# Exploring a nanobody interface through residue replacements

The target is a Zn-ribbon-containing, possibly RNA-binding protein from Bacteroidota.

Target sequence: MKKEHTARRADTYTLKEAISELLNAYKLRGKFNETYLVASWSRIMGTAIANRTGRIYISNRKLFVQITSAPLKNELAMSKSKIIEILNREAREDVLDDVIFI

Starting nanobody, numbered sequentially rather than by an antibody scheme: QVQLQESGGGLVQAGGSLRLSCTTSGLTSNIKVLSWFRQAPGEEREFVGAILRVDDGTDYADSVKGRFTISRDNAKNTFYLQMNSLKTEDTAVYYCAASTGFFASPPRPYMYWGQGTQVTVSS

Computed backbone of the complex, before any changes:
């Protein structure tokens, strides 16, 4: 029986790789990346959008964003798929299925 | 044919004020942000400030906050940079620009540029 590729190499991890492996093992990677996205909103979207952002949080793979300007909210809703793409790229994995502007 | 043209540049003494205008034409609906940049000799072009078309929300570089103000006159297809309390380090060629997206992160939006107007602040 060949099990060569499954038995080795745990002792060469960098700190980043070790954290990544731990997150995967305990199914916590999604929560870490979600926290990163929420903390990164202002940097990703820019200050003018961030200044019009109220509450922001992730639940069930959806990002909920309160936008205090109705015209801006409508504009962002029209760009929803692009925003999802940008945010998942920033998280370096597929964290979000949807963005909901409230 | 998106076109932008700056005007209002010139020579002004330190502590003085100057208002730049950017007259726009051909702005398509996908143009979201109107902005000002500047470039001093031998330096890279730097962000000065921006205004969103949708709600006139503004953003400014730290170096100009409290001194510079951006506004729009939609009837004249023009947006402005009001520069107060000018310093010699504000001397630069000022460019207006229009961009196709809101987002700071790559991929970056496409940018349309004016030709630039010189502002010189003397001591």
């Amino acid at each position: 029986m060949k099990k060569e590729h499954t038995a080795r190499r745990a002792d060469t991890y960098t700190l980043k790789e070790a954290i990544s492996e731990l997150l995967n093992a305990y199914k916590l990677r999604g929560k870490f990346n979600e926290t990163y996205l929420v903390a990164s909103w202002s940097r990703i979207m820019g200050t003018a959008i961030a200044n019009r952002t109220g509450r922001i949080y992730i639940s069930n793979r959806k990002l909920f964003v309160q936008i205090t300007s109705a015209p801006l909210k409508n504009e962002l809703a029209m760009s929803k798929s692009k925003i999802i793409e940008i945010l998942n790229r920033e998280a370096r994995e597929d964290v979000l299925d949807d963005v909901i502007f409230i | 044919q998106v076109q932008l043209q700056e005007s209002g540049g010139g020579l002004v003494q330190a502590g003085g004020s100057l208002r730049l205008s950017c007259t726009t034409s051909g702005l398509t609906s996908n143009i979201k942000v109107l902005s000002w940049f500047r470039q001093a000799p031998g330096e890279e072009r730097e962000f000065v400030g921006a205004i969103l078309r949708v709600d006139d929300g503004t953003d400014y570089a730290d170096s100009v906050k409290g001194r510079f103000t951006i506004s729009r006159d939609n009837a004249k297809n023009t947006f402005y940079l009001q520069m107060n309390s000018l310093k010699t380090e504000d001397t630069a060629v000022y460019y207006c620009a229009a961009s196709t997206g809101f987002f700071a992160s790559p991929p970056r939006p496409y940018m349309y540029w004016g030709q630039g107007t010189q502002v010189t602040v003397s001591s």

All structures and binding effects described here are computed predictions, not measurements.

## K32L/D55L/D59M

Can hydrophobic side chains stand in for three charged residues in the binder's CDR1 and CDR2 loops?

Result: This mutant underperforms the starting design in silico by a wide margin. It gives up K32's salt bridge to target E75, D55's salt bridge to target R52 and hydrogen bond to target S69, and D59's contact with target T47. Losing the charge pairs is a plausible cause, but the mutant cannot be placed reliably on the target.

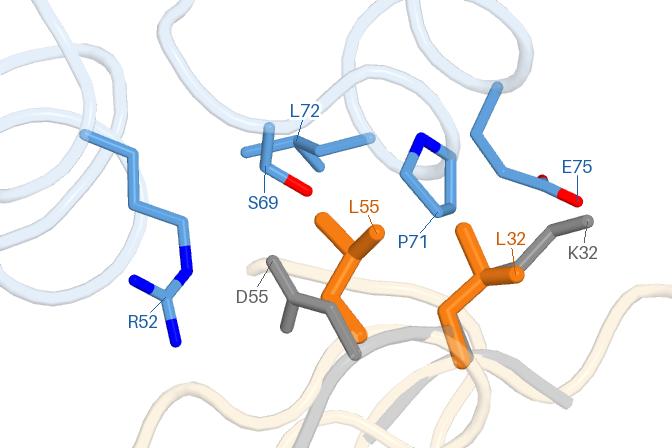
D55L and K32L, laid onto the earlier pose near target R52, S69 and E75, with old side chains gray, new ones orange and target residues blue. Throughout, dashed lines are the polar contacts of just the one model drawn; the description keeps to bonds found in a majority of the models.

## F103V

What happens when a CDR3 phenylalanine shrinks to valine?

Result: The mutant comes out about level in silico, so the starting design remains the running best. F103 lies against target M45, K82, I83 and I86, whereas valine meets target I44 and I86, and binder P106 loses its backbone hydrogen bond to target R89. This largely hydrophobic patch apparently does not require a ring.

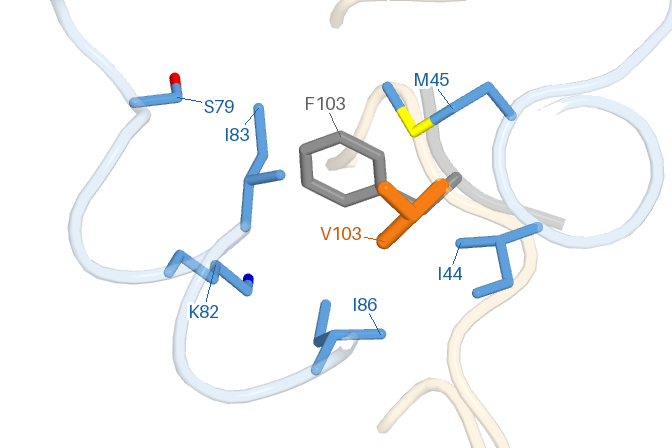
F103V with target I44, M45, K82, I83 and I86.

## D59P

How does proline fare at position 59 in CDR2?

Result: In silico, it underperforms severely. D59 rests against target T47, and proline's contacts cannot be modelled with confidence. Proline removes a charge and a backbone hydrogen-bond donor while restricting the chain, any of which could matter.

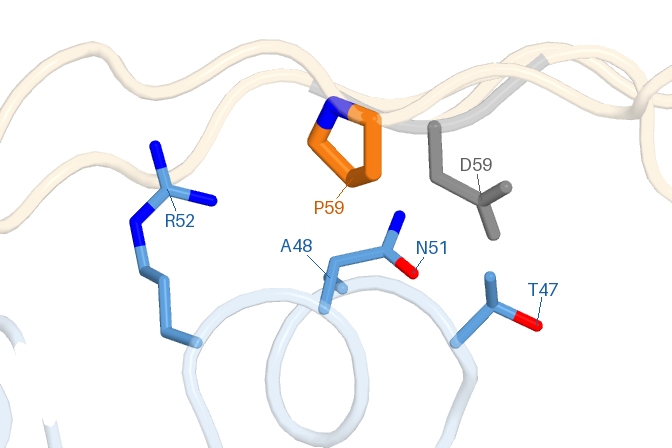
D59P with target T47, A48, N51 and R52.

## L52W/F102R

What about a bulkier residue in CDR2 and a positive charge in CDR3?

Result: The pair greatly underperforms in silico. In the running best, L52 touches target A48, and F102 nestles against target I49, L72 and E75. Tryptophan may crowd the interface, or arginine may bury a charge, but there is no dependable complex to inspect.

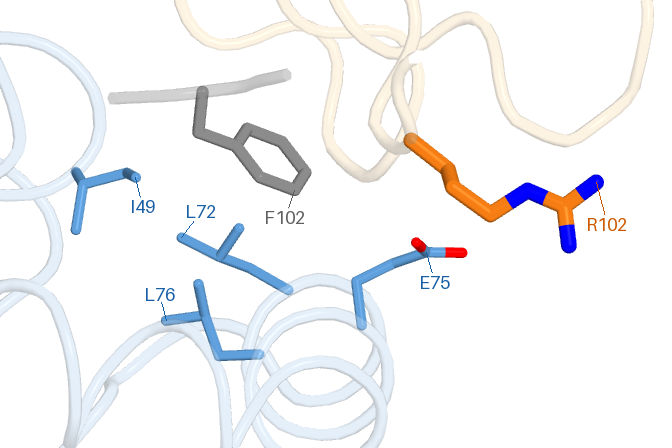
F102R, laid onto the earlier pose, with target I49, L72, E75 and L76.

## P107E

Does an acid at the edge of the CDR3 contact area make a difference?

Result: The mutant roughly matches the running best in silico and is not kept. P107 only grazes target R89, and glutamate only grazes target K82, forming no salt bridge. Binder L52 gains contact with target L72, while binder P106 loses its hydrogen bond to target R89.

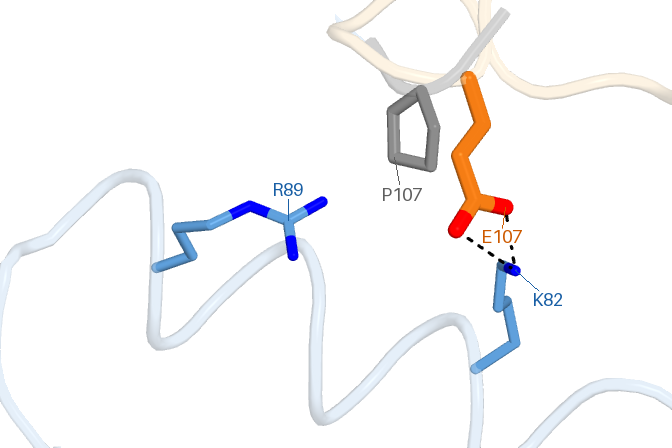
P107E with target K82 and R89.

## S105A

What does removing a hydroxyl from this CDR3 serine do?

Result: S105A outperforms the starting design in silico and becomes the running best. Alanine keeps the backbone hydrogen bond and packing with target I44, and rests against target E90 instead of hydrogen bonding to it. Binder V54 loses contact with target E75. Perhaps the hydroxyl's bond does not repay the cost of shedding water.

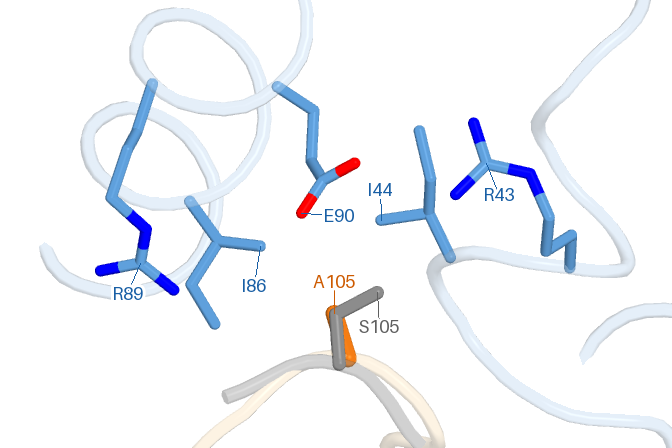
S105A with target I44, I86, R89 and E90.

## L52I/G57S/F103L

How do two hydrophobic swaps combine with serine in place of a CDR2 glycine?

Result: Together they underperform heavily in silico, leaving the binding mode uncertain. In the running best, L52 contacts target A48 and R52, G57 brushes target R52, and F103 spans target M45, I49, K82, I83 and I86. Altered shape or reduced loop flexibility could contribute, but no replacement can be singled out.

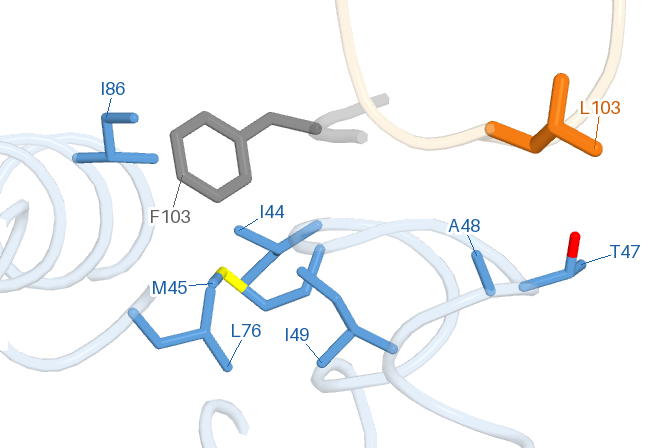
F103L, laid onto the earlier pose, with target I44, M45, I49 and I86.

## V54A

What follows from trimming a CDR2 valine to alanine?

Result: The mutant underperforms in silico. Valine reaches target P71 and L72, while alanine reaches only P71. Binder F102 picks up target L76, and binder F103 loses target I49. In this setting, the shorter side chain seems to cover the hydrophobic surface less well.

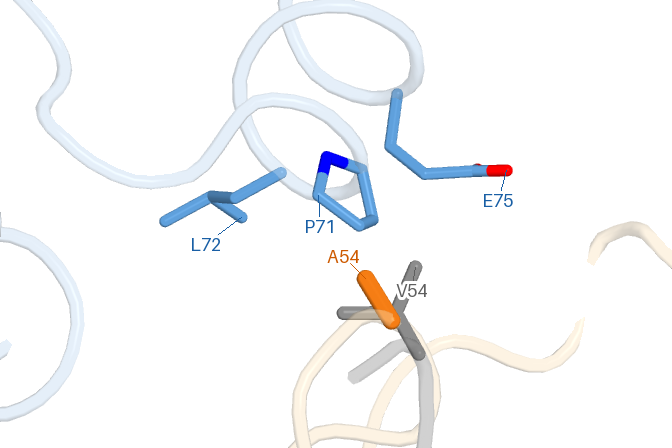
V54A with target P71, L72 and E75.

## G57R/F103I/A104L

Can arginine in CDR2 accompany a reshaped hydrophobic stretch of CDR3?

Result: This combination underperforms in silico by a large margin. It alters G57 beside target R52, F103 on the patch around target M45 and I86, and A104, whose backbone bonds to that of target I44. Charge repulsion or crowding is conceivable, though no trustworthy placement emerges to support either.

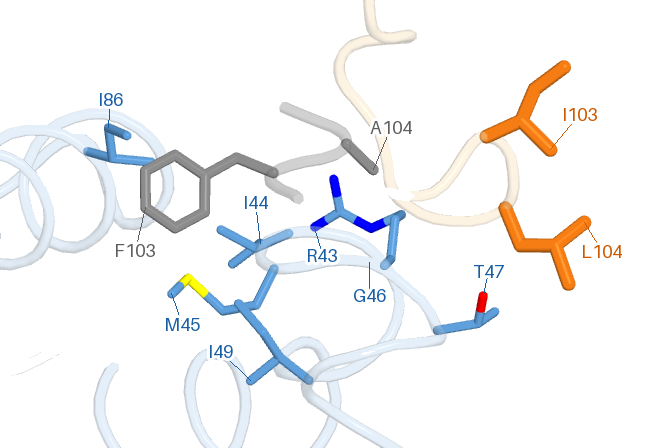
F103I and A104L, laid onto the earlier pose, with target I44, M45 and I86.

## D59Q/A105E/P109E

What if CDR2 loses an acid while CDR3 gains two?

Result: The mutant outperforms the running best in silico, and all three replacements carry forward. The binder shifts, and position 59 trades its current hydrogen bond to target N51 and salt bridge to target R52 for packing along target G46, T47 and A48. E109 forms a salt bridge with target K82, where proline has no lasting contact. E105 gives up alanine's contacts with target I44 and E90.

Binder F102 gains target L76, F103 exchanges target M45 and I49 for I44, and L52 leaves target R52. The glutamine packing and new charge pair may both help, but their effects cannot be separated here.

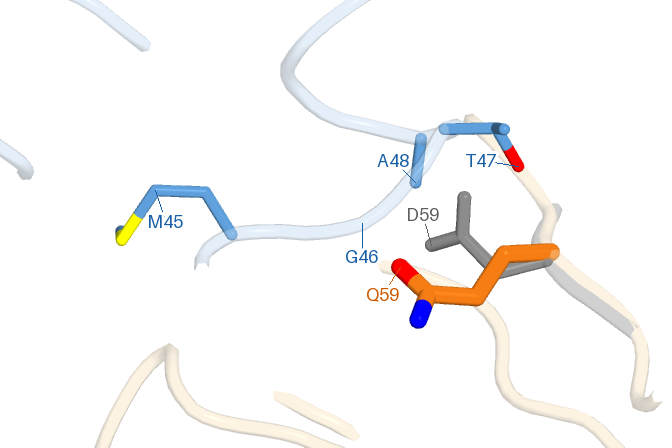
D59Q, with the old binder laid onto the new pose, beside target G46, T47 and A48.

## G57D

How does an acid do in CDR2, next to target R52?

Result: G57D underperforms in silico. Glycine only skims target A48 and R52, while aspartate contacts both and forms a salt bridge with the arginine. Binder T100 and E109 also gain polar links to target K82 and R89, respectively, though Q59 loses target T47. These contacts do not explain the decline; glycine's backbone freedom may matter.

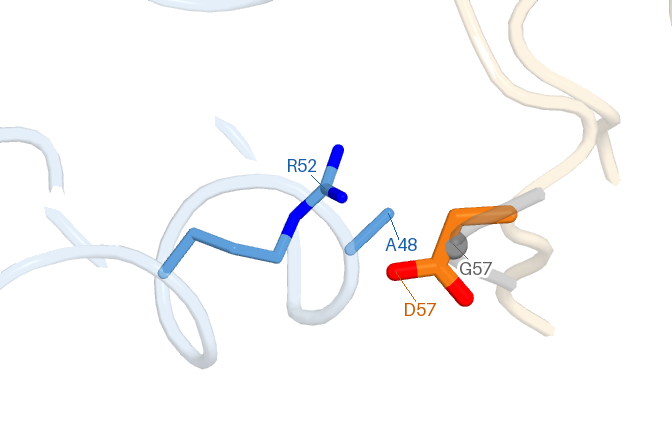
G57D with target A48 and R52.

## L52D/F102W/F103D

Can the interface take two aspartates and a larger aromatic ring?

Result: In silico, the mutant underperforms drastically and has no reliable placement. The replaced residues cover mostly nonpolar surface: L52 meets target A48, F102 meets target I49, L72, E75 and L76, and F103 meets target I44 and I86. Burying acids there is probably costly, and tryptophan may add strain.

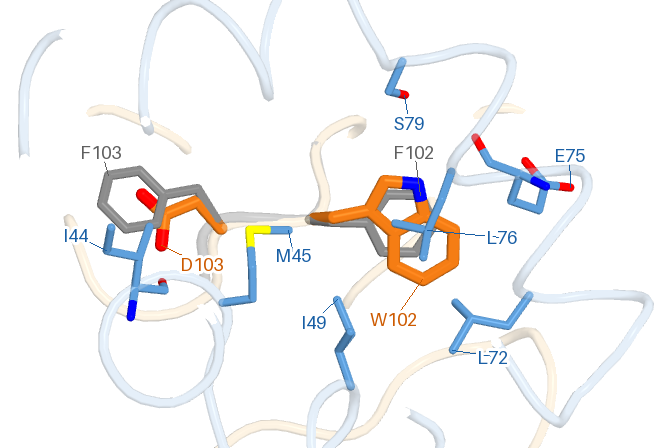
F102W and F103D, laid onto the earlier pose, with target I44, I49, L72 and L76.

## T58G/Q59P

What does a glycine-proline pair do to CDR2?

Result: It underperforms the running best in silico. Proline retains target T47 and A48 but loses G46. The binder shifts, and the backbones of its G58 and D56 hydrogen bond to target R52. Binder L52 moves from target A48 to R52 and L72, and binder V54 loses target L72. The new bonds apparently do not compensate for the rearrangement.

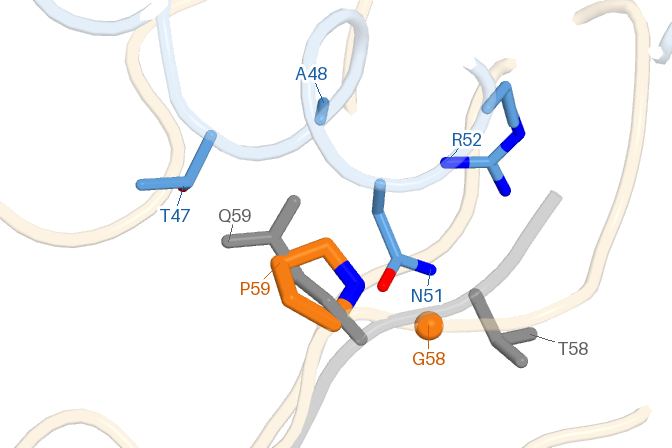
Q59P and T58G, with the old binder laid onto the new pose, near target T47, A48 and R52.

## Q59S

Can a shorter polar side chain do glutamine's job?

Result: Serine underperforms glutamine in silico. It hydrogen bonds to the backbone of target T47 and A48, and binder T58 adds a backbone bond to target A48. However, glutamine's packing across target G46 through A48 disappears, suggesting that surface coverage counts in this setting.

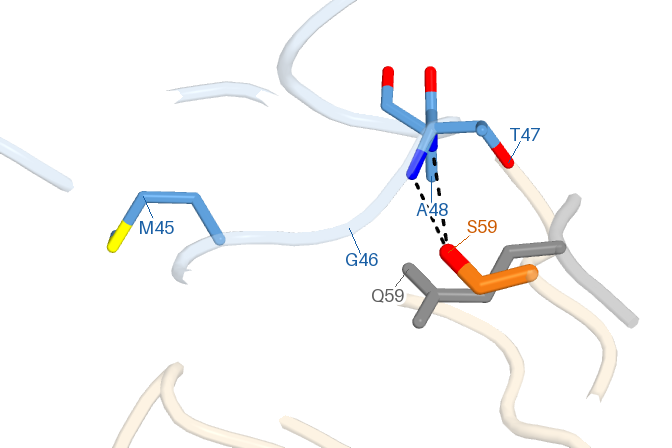
Q59S with target G46, T47 and A48.

## T58M

Does a longer, less polar side chain matter at position 58?

Result: Performance in silico is essentially unchanged, and threonine stays. Both residues make only glancing contact with target T47 and A48, consistent with a peripheral position.

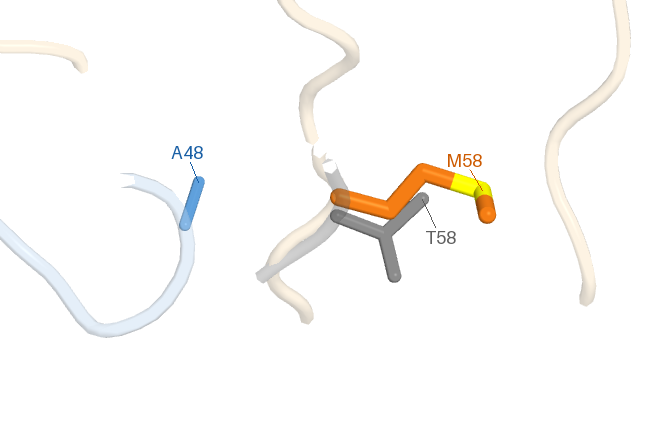
T58M beside target A48.

## L52M/T58I

How do flexible methionine and branched isoleucine work together in CDR2?

Result: The double mutant underperforms in silico. Methionine keeps leucine's contact with target A48 and adds I49, while position 58 remains marginal. Binder Q59 loses target T47, as it does with G57D, but the contacts offer no firm explanation.

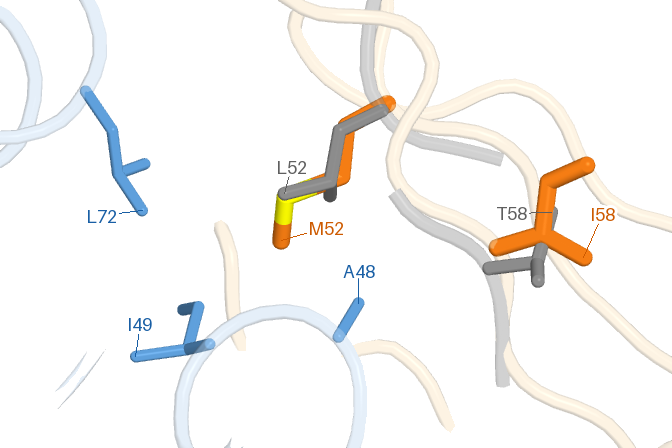
L52M and T58I with target A48, I49 and L72.

## Q59G/F102Y/E109D

What happens when two side chains shorten and F102 gains a hydroxyl?

Result: The mutant about ties the running best in silico and is not adopted. Tyrosine preserves the ring's contacts and hydrogen bonds to target E75, while the backbones of binder T58 and Y60 bond to target N51 and T47, respectively. Losses include Q59's packing, E109's salt bridge to target K82 and F103's contact with target I44. These changes may offset one another.

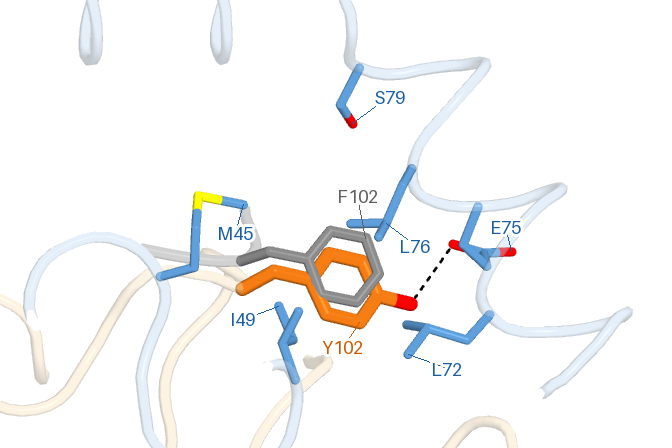
F102Y with target I49, L72, E75 and L76.

## V54A/F103L

How do smaller hydrophobic residues in both CDR2 and CDR3 fare?

Result: This pair outperforms the running best in silico and is kept. Leucine retains target I44 and I86 and adds M45. Alanine loses target P71 but holds L72 and E75. Binder L52 gains target L72, while K32 loses packing against target E75 but keeps its salt bridge.

V54A alone underperforms in an earlier background, as does a mutant containing F103L, so the benefit probably depends on their pairing or on the shifted pose.

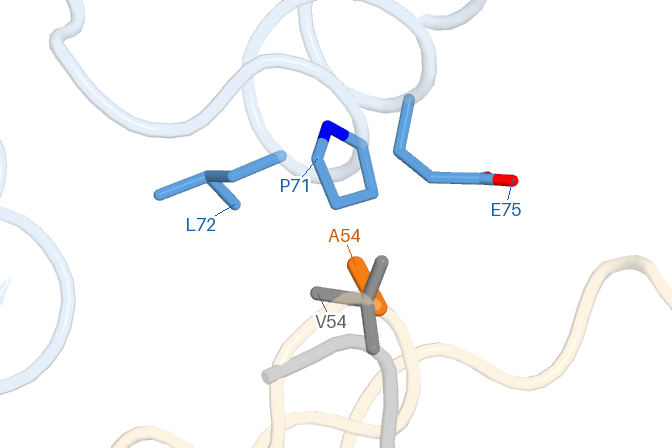
V54A with target P71, L72 and E75.

## The final design

The overall best carries V54A/D59Q/F103L/A105E/P109E when written as its latest replacements, with position 105 having begun as serine. It far outperforms the starting design in silico, and its predicted interface is moderately confident.

Final sequence: QVQLQESGGGLVQAGGSLRLSCTTSGLTSNIKVLSWFRQAPGEEREFVGAILRADDGTQYADSVKGRFTISRDNAKNTFYLQMNSLKTEDTAVYYCAASTGFLAEPPREYMYWGQGTQVTVSS

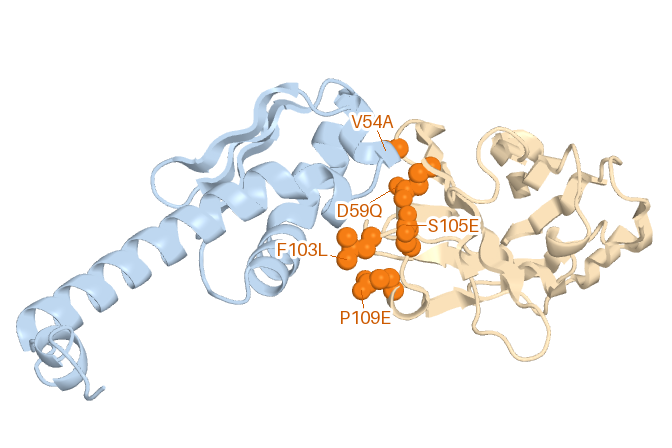
The final complex, with the target pale blue, the binder pale orange and side chains that differ from the start as orange spheres.

## What this target wants from a binder

The predictions favor hydrophobic coverage of the target's helices. Binder F102 supplies a ring against target I49, E75 and L76, and L103 supplies a nonpolar side chain against target I44, M45 and I86. In CDR2, leucine at 52 covers target A48 and L72, beside a small hydrophobic residue at 54 whose preferred size depends on context.

Around this core, the favored designs pair binder K32 with target E75, and binder D55 with target R52 and S69. Glutamine at 59 offers both packing and hydrogen bonds at target T47 and A48. E105 and E109 belong to a favored combination, but neither is among the final design's main contacts.

The predictions argue against proline at 59 and for keeping glycine at 57. They also disfavor combinations that put charges at 52, 102 or 103, or strip them from 32 and 55. An added hydrogen bond or salt bridge does not by itself ensure better predicted binding, particularly when existing packing is lost.